# Supplementary note: nanobody mutations against a TetR/AcrR family regulator

Target, TetR/AcrR family transcriptional regulator C-terminal domain-containing protein: MEQKTDLRILRTYRSLNEAFTGLMEEKRFEDITVGELCERAMIRRTTFYKHFADKYEYFTFYIKEMRESFESSLAPDIAAYHADSYFISMGRELYNFISEHKKFVENMMESNMLSSLLDLLYDLIKRDLTELILDEYRRRGEKPKRADCEMTAAFYSGGLIYTMRWWQESGIDVTEEDFCAALNRLLGPALNGGIPGR

Starting nanobody (VHH), the first template: EVQLVESGGGLVQPGGSLRLSCAASGRRVYIPLSGWFRQAPGKGRELVASIFSYRGITYYPDSVEGRFTISRDNAKRMVYLQMNSLRAEDTAVYYCAAASLKGSGDYYEYWGQGTQVTVSS

The predicted pose of the binder on its target:
């Protein structure tokens, strides 16, 4: 196949993502420079600036890419999920990421973008949980108030994110199986539309 | 697995217009790059349009620039190809394709089965 401009750009994104992942294993986000990132990725700064205004715009892109990668590792599309299985699956994926990328997570926990990362993850999980809870009620012919579903989703999304942060900071050694079992014990009827566990 | 299904092909007169659609279904996988390819009888497959999800950046070869427009609707999981000022040499099977960041990065990973476009008087 002939070389294409679009595939060249996609390779640039991939090279930057690999370089950034490596640098985050070495140091905090604020200590990474665009020049350092470009050098590691073997691209020119001018190429970087064609796509991103600064490293913060790149970080937002990177986190959205990482989020989509996590979703591709989950069970089938979101329409096949219920809110309770989604919650456990997301907890499992986060557990595995933290366990497999300890240095990255340590440096991210000490970075000035931590709050922005946690807010982004919270918003994404809350949005998905809200729609799943709404869908459960609608499949039963019920008309739930959206605000009630959003409140439940906010509670569980915030709880998951803050539990993961606590677990990372605590250093408690627990297996994936035991961690997911603990999350499962926290499930309540509101998360699955008032139906006891599926 | 992502499944891509094209529609909108058909017979059209020279100078006419046609709009192709590509519906994605199945597993939700992030697709940073989508494209339309075409293959005329006895010829190799060629790119006619591509679009990045990030900032909607598009690319076209000279043979179709100004006549074809690619667009996408993320909420509907759709990619479109608007073809205007069609010519006989645009006759081909048109394929929707997608590339992710997880592959080798040297090719489009997902392909539809194609839809026929025929331009004749």
């Amino acid at each position: 196949m002939e070389q294409k401009t679009d595939l060249r750009i996609l390779r640039t994104y991939r090279s930057l993502n690999e370089a950034f992942t490596g640098l985050m294993e070495e140091k905090r986000f604020e200590d990474i420079t665009v020049g350092e990132l470009c050098e590691r990725a073997m691209i020119r700064r001018t190429t970087f600036y064609k796509h991103f205004a600064d490293k913060y715009e790149y970080f937002t892109f990177y986190i959205k890419e990482m989020r989509e990668s996590f979703e591709s590792s989950l069970a089938p599309d979101i329409a096949a999920y219920h809110a309770d299985s989604y919650f456990i699956s997301m907890g499992r994926e986060l557990y595995n990421f933290i366990s497999e990328h300890k240095k990255f997570v340590e440096n991210m926990m000490e970075s000035n973008m931590l709050s922005s990362l946690l807010d982004l993850l919270y918003d994404l999980i809350k949005r998905d949980l809200t729609e799943l809870i709404l869908d459960e009620y609608r499949r039963r012919g019920e008309k739930p108030k959206r605000a009630d579903c959003e409140m439940t989703a906010a509670f569980y999304s915030g709880g998951l994110i803050y539990t993961m942060r606590w677990w990372q900071e605590s250093g408690i050694d627990v297996t994936e199986e035991d961690f997911c079992a603990a999350l499962n014990r926290l499930l309540g009827p509101a998360l699955n539309g008032g139906i006891p566990g599926r | 697995e992502v499944q891509l299904v094209e529609s909108g092909g058909g017979l059209v007169q020279p100078g006419g217009s046609l709009r192709l659609s590509c519906a994605a279904s199945g597993r939700r996988v992030y697709i940073p790059l989508s494209g339309w390819f075409r293959q005329a009888p006895g010829k190799g497959r060629e790119l006619v349009a591509s679009i990045f999800s990030y900032r909607g950046i598009t690319y076209y070869p000279d043979s179709v620039e100004g006549r074809f427009t690619i667009s996408r609707d993320n909420a509907k999981r759709m990619v479109y190809l608007q073809m205007n000022s069609l010519r006989a040499e645009d006759t081909a099977v048109y394929y929707c394709a997608a590339a992710s960041l997880k592959g080798s990065g040297d090719y489009y990973e997902y392909w539809g089965q194609g839809t026929q476009v025929t331009v004749s008087s």

Numbering runs sequentially along each chain, so nanobody positions may differ from those in standard antibody schemes. All structures and rankings here are computed, not measured: the effects on binding are computational estimates from modelled structures, and no experiment has yet tested them.

## The site

Proteins of this family typically regulate transcription by binding DNA. The modelled site is mostly helical and chemically mixed. One stretch of the target offers D6, L7, L10, R11 and R14. Another offers H51, F52, E57 and F61, followed by E65, E68 and S69.

In the starting nanobody, CDR1 places Y30 against target E65 and E68, P32 against L10, and L33 against D6. In CDR2, S50 hydrogen-bonds to D6, F52 packs among D6, I9, L10 and Y13, and R55 reaches the backbone of H51. CDR3 makes several backbone hydrogen bonds to R14, while its D106 forms a salt bridge with R11 and its Y108 hydrogen-bonds to D6.

Each mutant below is compared with the template, meaning the best design so far. The template changes only where the text says so.

## S104P

Serine 104, in CDR3, becomes proline. The mutant ranks level with the template, which stays as it is. S104 meets the target through a backbone hydrogen bond to R14, and P104 keeps that bond. Neighboring G105 also gains a backbone hydrogen bond, to R11. The side chain is probably of little importance here because the main contact comes from the backbone.

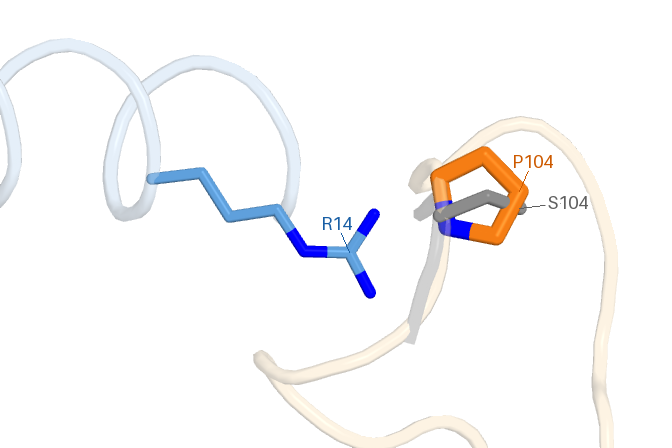
Close-up of S104P in CDR3, with the old side chain in gray, the new one in orange and target residue R14 in blue. Dashes in these pictures mark polar contacts in a single prediction; the text follows the consensus of the predictions, so the two can differ.

## R28K

In CDR1, arginine 28 becomes lysine. This makes no real difference to the ranking, and R28 remains in the template. The arginine only grazes target E71 and S72, whereas K28 rests against S72. Both side chains are long and positively charged, which may be why the exchange matters so little.

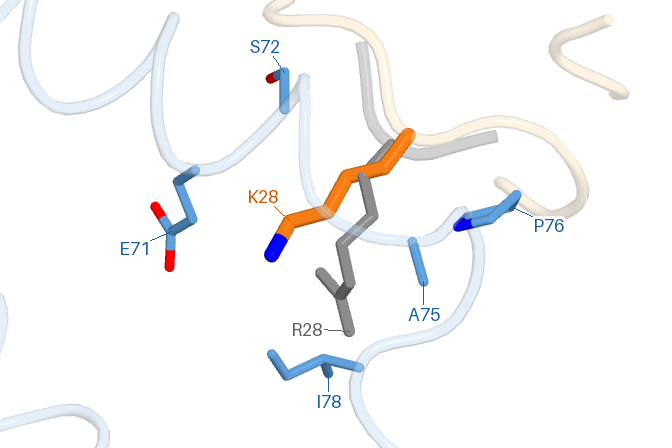
Close-up of R28K in CDR1, near target residues E71, S72 and P76.

## R55K

Arginine 55, in CDR2, also becomes lysine. The mutant ranks better and becomes the new template. R55 hydrogen-bonds to the backbone of target H51. K55 retains that bond and adds a salt bridge with E57. The likely benefit is the new pairing of a positive side chain with a negative one, since the older contact is not given up.

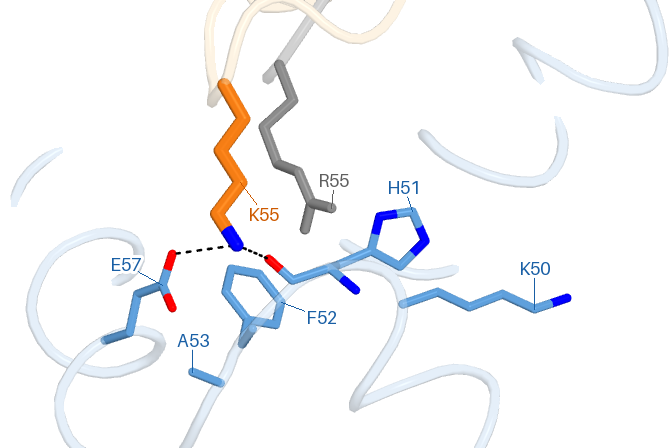
Close-up of R55K in CDR2, near target residues H51 and E57.

## Y30M with Y107F

Two tyrosines change together: Y30 in CDR1 to methionine and Y107 in CDR3 to phenylalanine. The pair ranks about the same as the template, so neither mutation is kept. Y30 hydrogen-bonds to target E65 and packs against E65 and E68. M30 cannot make that side-chain hydrogen bond, but it still packs there and also reaches S69. Position 107 has only a glancing contact with L7 before and after. Elsewhere, Y59 trades T5 and I9 for E2, L101 gains Y13, and D106 gains L7. Losses and gains may offset each other, but the two mutations cannot be judged separately.

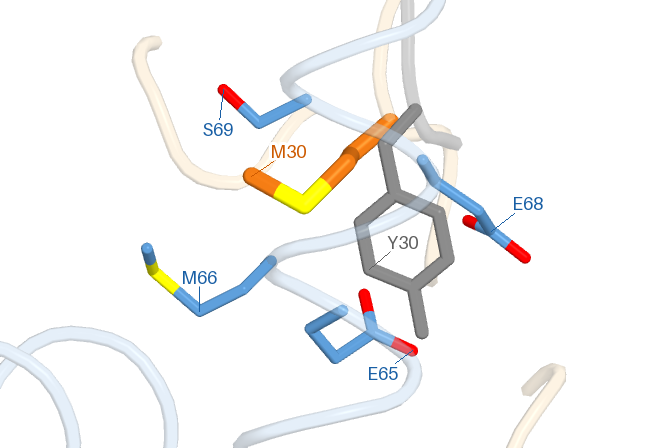
Close-up of Y30M in CDR1, near target residues E65, E68 and S69.

## P32F

Proline 32, in CDR1, becomes phenylalanine. This mutant ranks better than the template and replaces it. P32 packs only on target L10, while F32 spans L10, Y13 and F61. L33 also gains L10, and both Y54 and L101 gain Y13. There are costs: F52 loses Y13, and L101 loses its packing on L10 and its backbone hydrogen bond to R14. A large aromatic side chain plausibly suits this greasy, aromatic patch well enough to outweigh them.

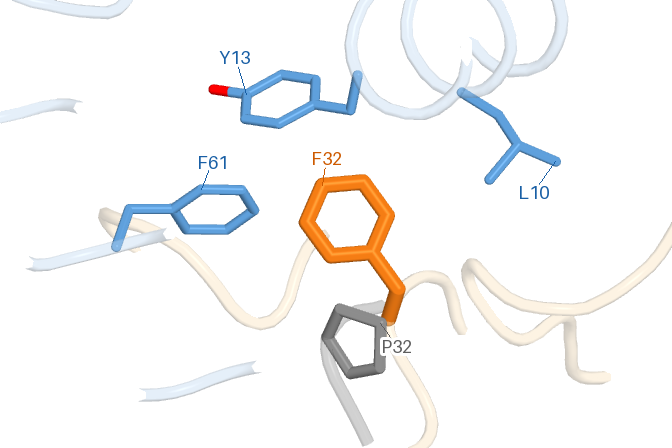
Close-up of P32F in CDR1, near target residues L10, Y13 and F61.

## R28T

Position 28 in CDR1 changes again, this time from arginine to threonine. The result is a tie, and the template keeps R28. In the current template, the arginine packs on target P76. T28 gives that up for a hydrogen bond between its own backbone and the backbone of S72. One modest contact seems to replace another.

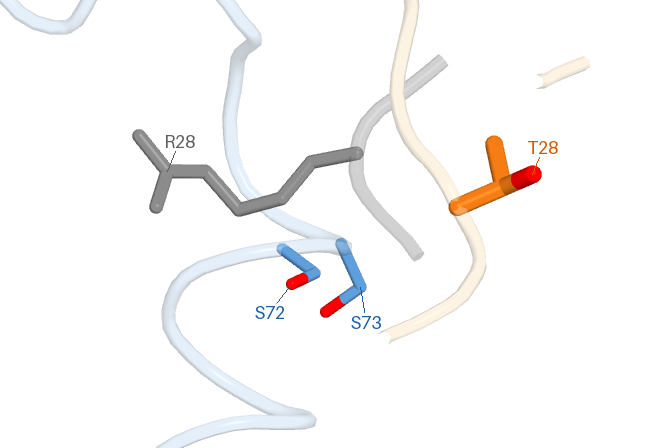
Close-up of R28T in CDR1, near target residues S72 and S73.

## R28T with G56D

The same threonine is now combined with a change of glycine 56, in CDR2, to aspartate. Again the ranking hardly moves, and both mutations are left out. R28 loses its packing on target P76, and T28 merely brushes S72. Neither G56 nor D56 has a steady contact with the target. That absence may explain why the added negative charge has no visible effect, though this double mutant does not test G56D alone.

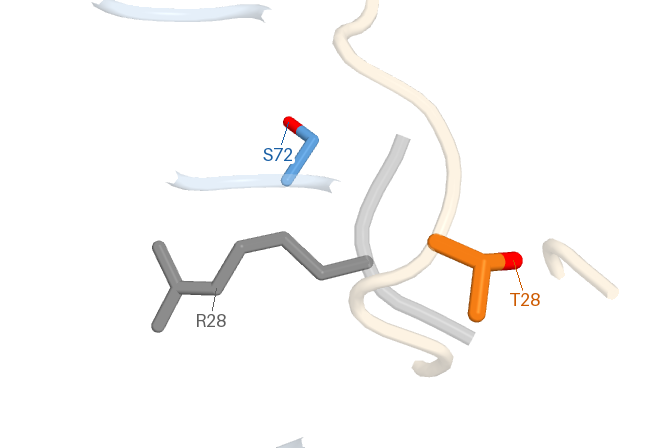
Close-up of R28T from the double mutant with G56D, near target residue S72.

## I57K

Isoleucine 57, in CDR2, becomes lysine. The mutant is ranked on a par with the template, which does not change. Neither side chain holds a steady contact with the target, so even a switch from greasy to charged has little to act on at the modelled interface.

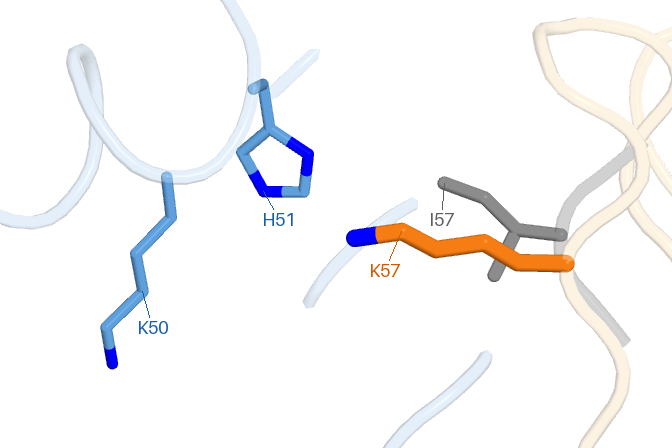
Close-up of I57K in CDR2, with nearby target residues K50 and H51.

## G26M

Glycine 26, at the start of CDR1, becomes methionine. Its ranking is about equal to the template's, and G26 is retained. The glycine lightly touches target P76, and M26 adds only a similar touch on S72. Farther away, R28 gains packing on S73, while K102 loses a hydrogen bond to S69. The longer side chain finds no substantial partner, which fits the flat result.

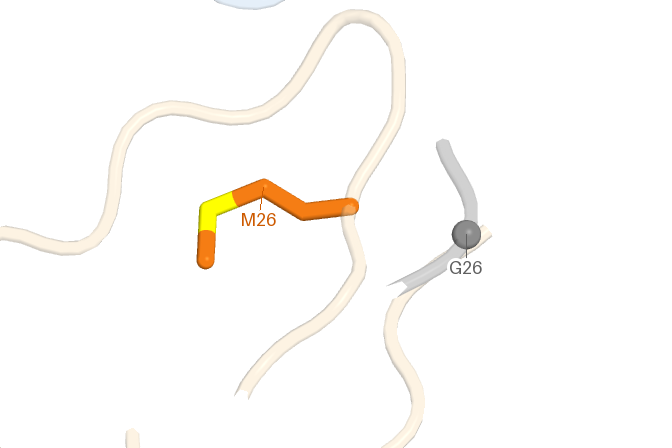
Close-up of G26M at the start of CDR1.

## K102W

Lysine 102, in CDR3, becomes tryptophan. Despite the drastic change in size and charge, the mutant ranks neither better nor worse in any meaningful way, and K102 stays. The lysine hydrogen-bonds to target S69. W102 loses that bond but packs broadly on N17, Y62, E65, M66 and S69, and F32 gains contact with E65. The larger surface may do no more than repay the lost polar contact.

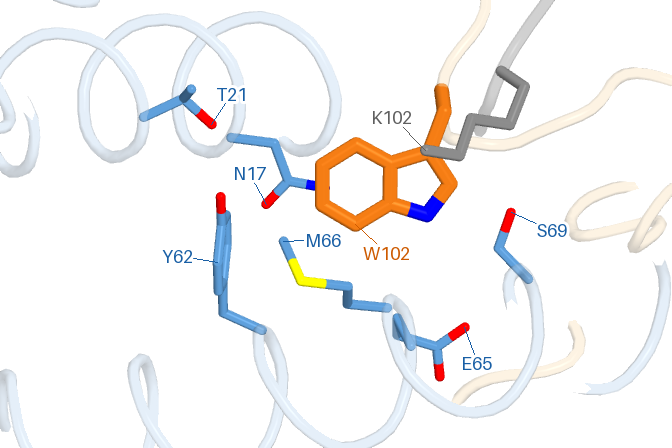
Close-up of K102W in CDR3, near target residues N17, Y62, E65, M66 and S69.

## G103Q with S104P

Two neighbors in CDR3 change together, glycine 103 to glutamine and serine 104 to proline. The double mutant ranks close to the template and is not carried forward. Q103 keeps the backbone hydrogen bond that G103 makes to target R14, and position 104 grazes R14 in both versions. D106 gains packing on L7, while framework residue L47 loses Q3. Since the main contact at 103 belongs to the backbone, the new side chain probably changes little.

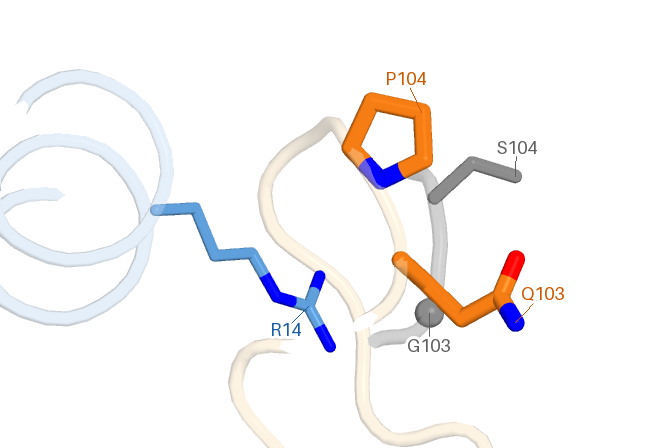
Close-up of G103Q and S104P in CDR3, near target residue R14.

## Y30H with S104P

Here tyrosine 30, in CDR1, becomes histidine, and serine 104, in CDR3, becomes proline. The combination ranks better, and both mutations enter the template. In the current template, Y30 packs on target E65 and E68 without a hydrogen bond. H30 keeps the packing and adds a hydrogen bond to E65. P104 only brushes R14, as S104 did, while R28 gains packing on L74. Histidine is polar and can carry a positive charge, so it plausibly suits this acidic pair. S104P made little difference in its earlier tests, which points toward Y30H, but Y30H is not tested alone.

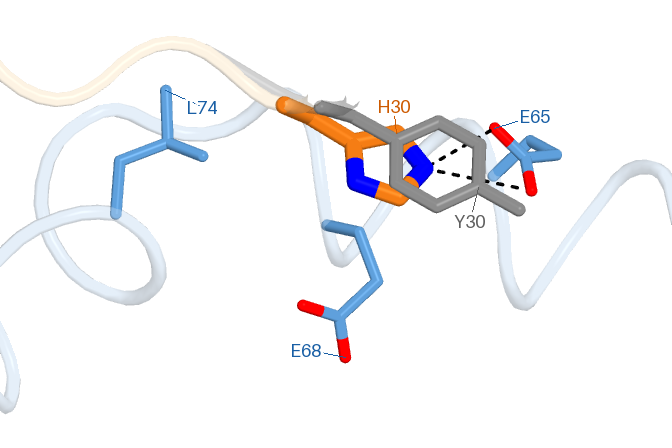
Close-up of Y30H in CDR1, near target residues E65, E68 and L74.

## Y59I

Tyrosine 59, in CDR2, becomes isoleucine. The two designs rank about equally, and Y59 remains. The tyrosine packs on target T5, while I59 packs on T5 and D6. The contact is small in either case, and a greasy side chain appears able to fill it without the aromatic ring.

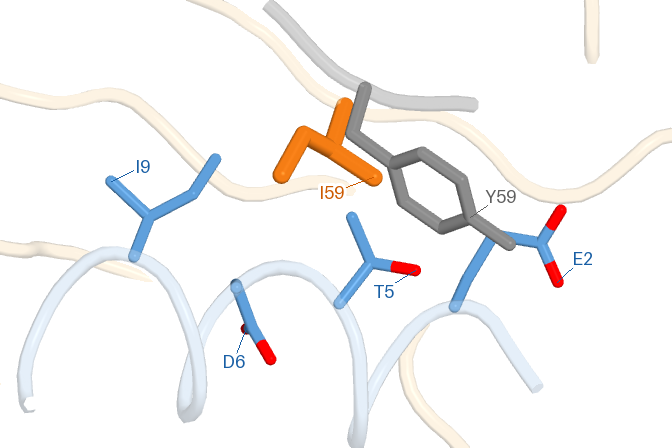
Close-up of Y59I in CDR2, near target residues T5, D6 and I9.

## D106F with Y108F

Two CDR3 residues become phenylalanine: aspartate 106 and tyrosine 108. The double mutant ranks far worse, and the template is unchanged. D106 packs on target R11 and forms a salt bridge with it. F106 packs on L7, R8 and R11 but cannot form that bridge. Y108 hydrogen-bonds to D6 and packs on D6 and L7, whereas F108 keeps only L7. R28 also loses L74. Losing both polar partnerships is the likely problem, though the share due to each mutation is unknown.

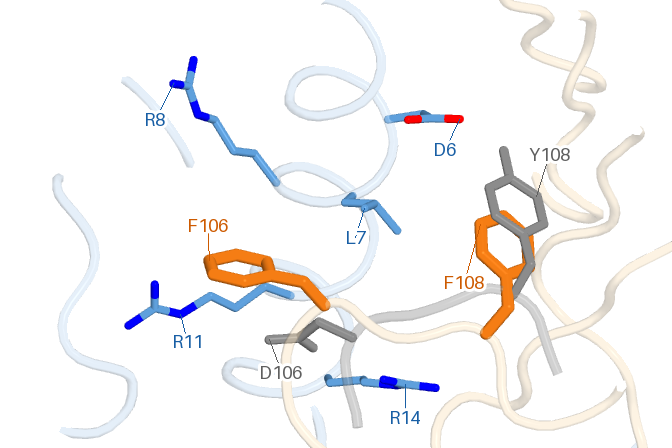
Close-up of D106F and Y108F in CDR3, near target residues D6, L7, R8 and R11.

## F32P with A99V

Phenylalanine 32, in CDR1, returns to proline, and alanine 99, in CDR3, becomes valine. This pair also ranks far worse and is not adopted. F32 packs on target L10, Y13 and F61, while P32 keeps only L10. V99 packs on L10, which A99 hardly reaches. F52 gains Y13, but Y54 and L101 lose it, and R28 loses L74. The loss of aromatic contact probably contributes, in line with the earlier P32F result. The contacts do not show how much A99V adds to the harm.

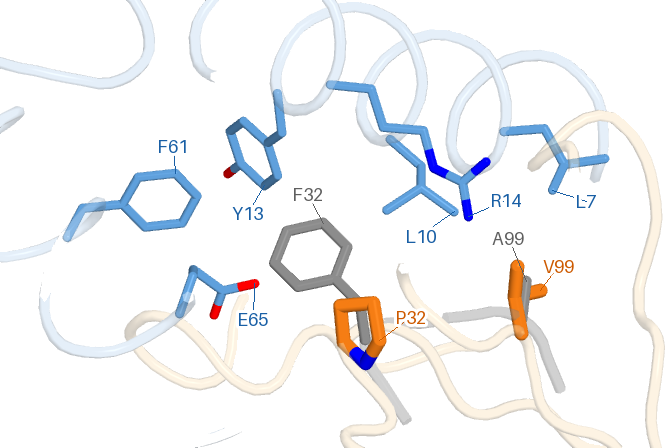
Close-up of F32P and A99V, near target residues L10, Y13 and F61.

## The final design

The best design is the template formed at Y30H with S104P. It carries Y30H, P32F, R55K and S104P, and it ranks far better than the starting nanobody. Its interface is modelled with moderate confidence.

Final nanobody: EVQLVESGGGLVQPGGSLRLSCAASGRRVHIFLSGWFRQAPGKGRELVASIFSYKGITYYPDSVEGRFTISRDNAKRMVYLQMNSLRAEDTAVYYCAAASLKGPGDYYEYWGQGTQVTVSS

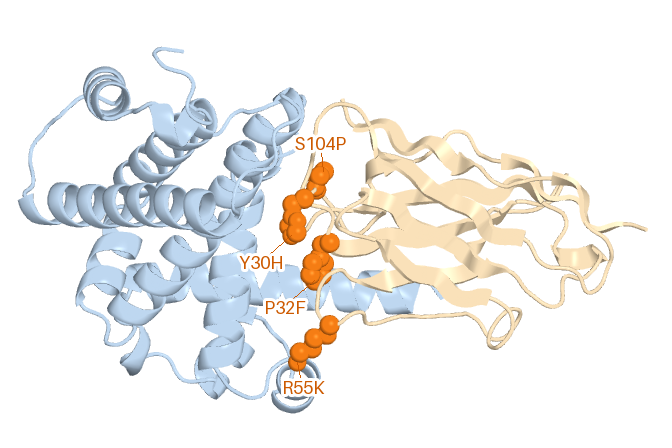
The whole final complex, with the target in pale blue, the nanobody in pale orange and the side chains that differ from the start as orange spheres.

## What this target wants from a binder

The predictions favor a large aromatic side chain at position 32, where phenylalanine covers target L10, Y13 and F61. Proline fills less of that patch. At position 55 they favor lysine, which pairs with E57 while holding the backbone of H51.

Position 30 faces E65 and E68. Histidine looks promising there, although its gain came together with S104P. Methionine, tested alongside Y107F, made little difference.

In CDR3, it seems wise to keep an acid at 106 for R11 and a tyrosine at 108 for D6. Replacing both with phenylalanine was very costly, but the two were never separated. Backbone hydrogen bonds to R14 also recur along this loop, and the side chains tried at 103 and 104 hardly affected the ranking.

Positions 26, 28, 57, 59 and 102 tolerated the changes tried, so they offer freedom more than clear gains. The main things to avoid are giving up aromatic cover at 32 and removing the polar partners of R11 and D6 together.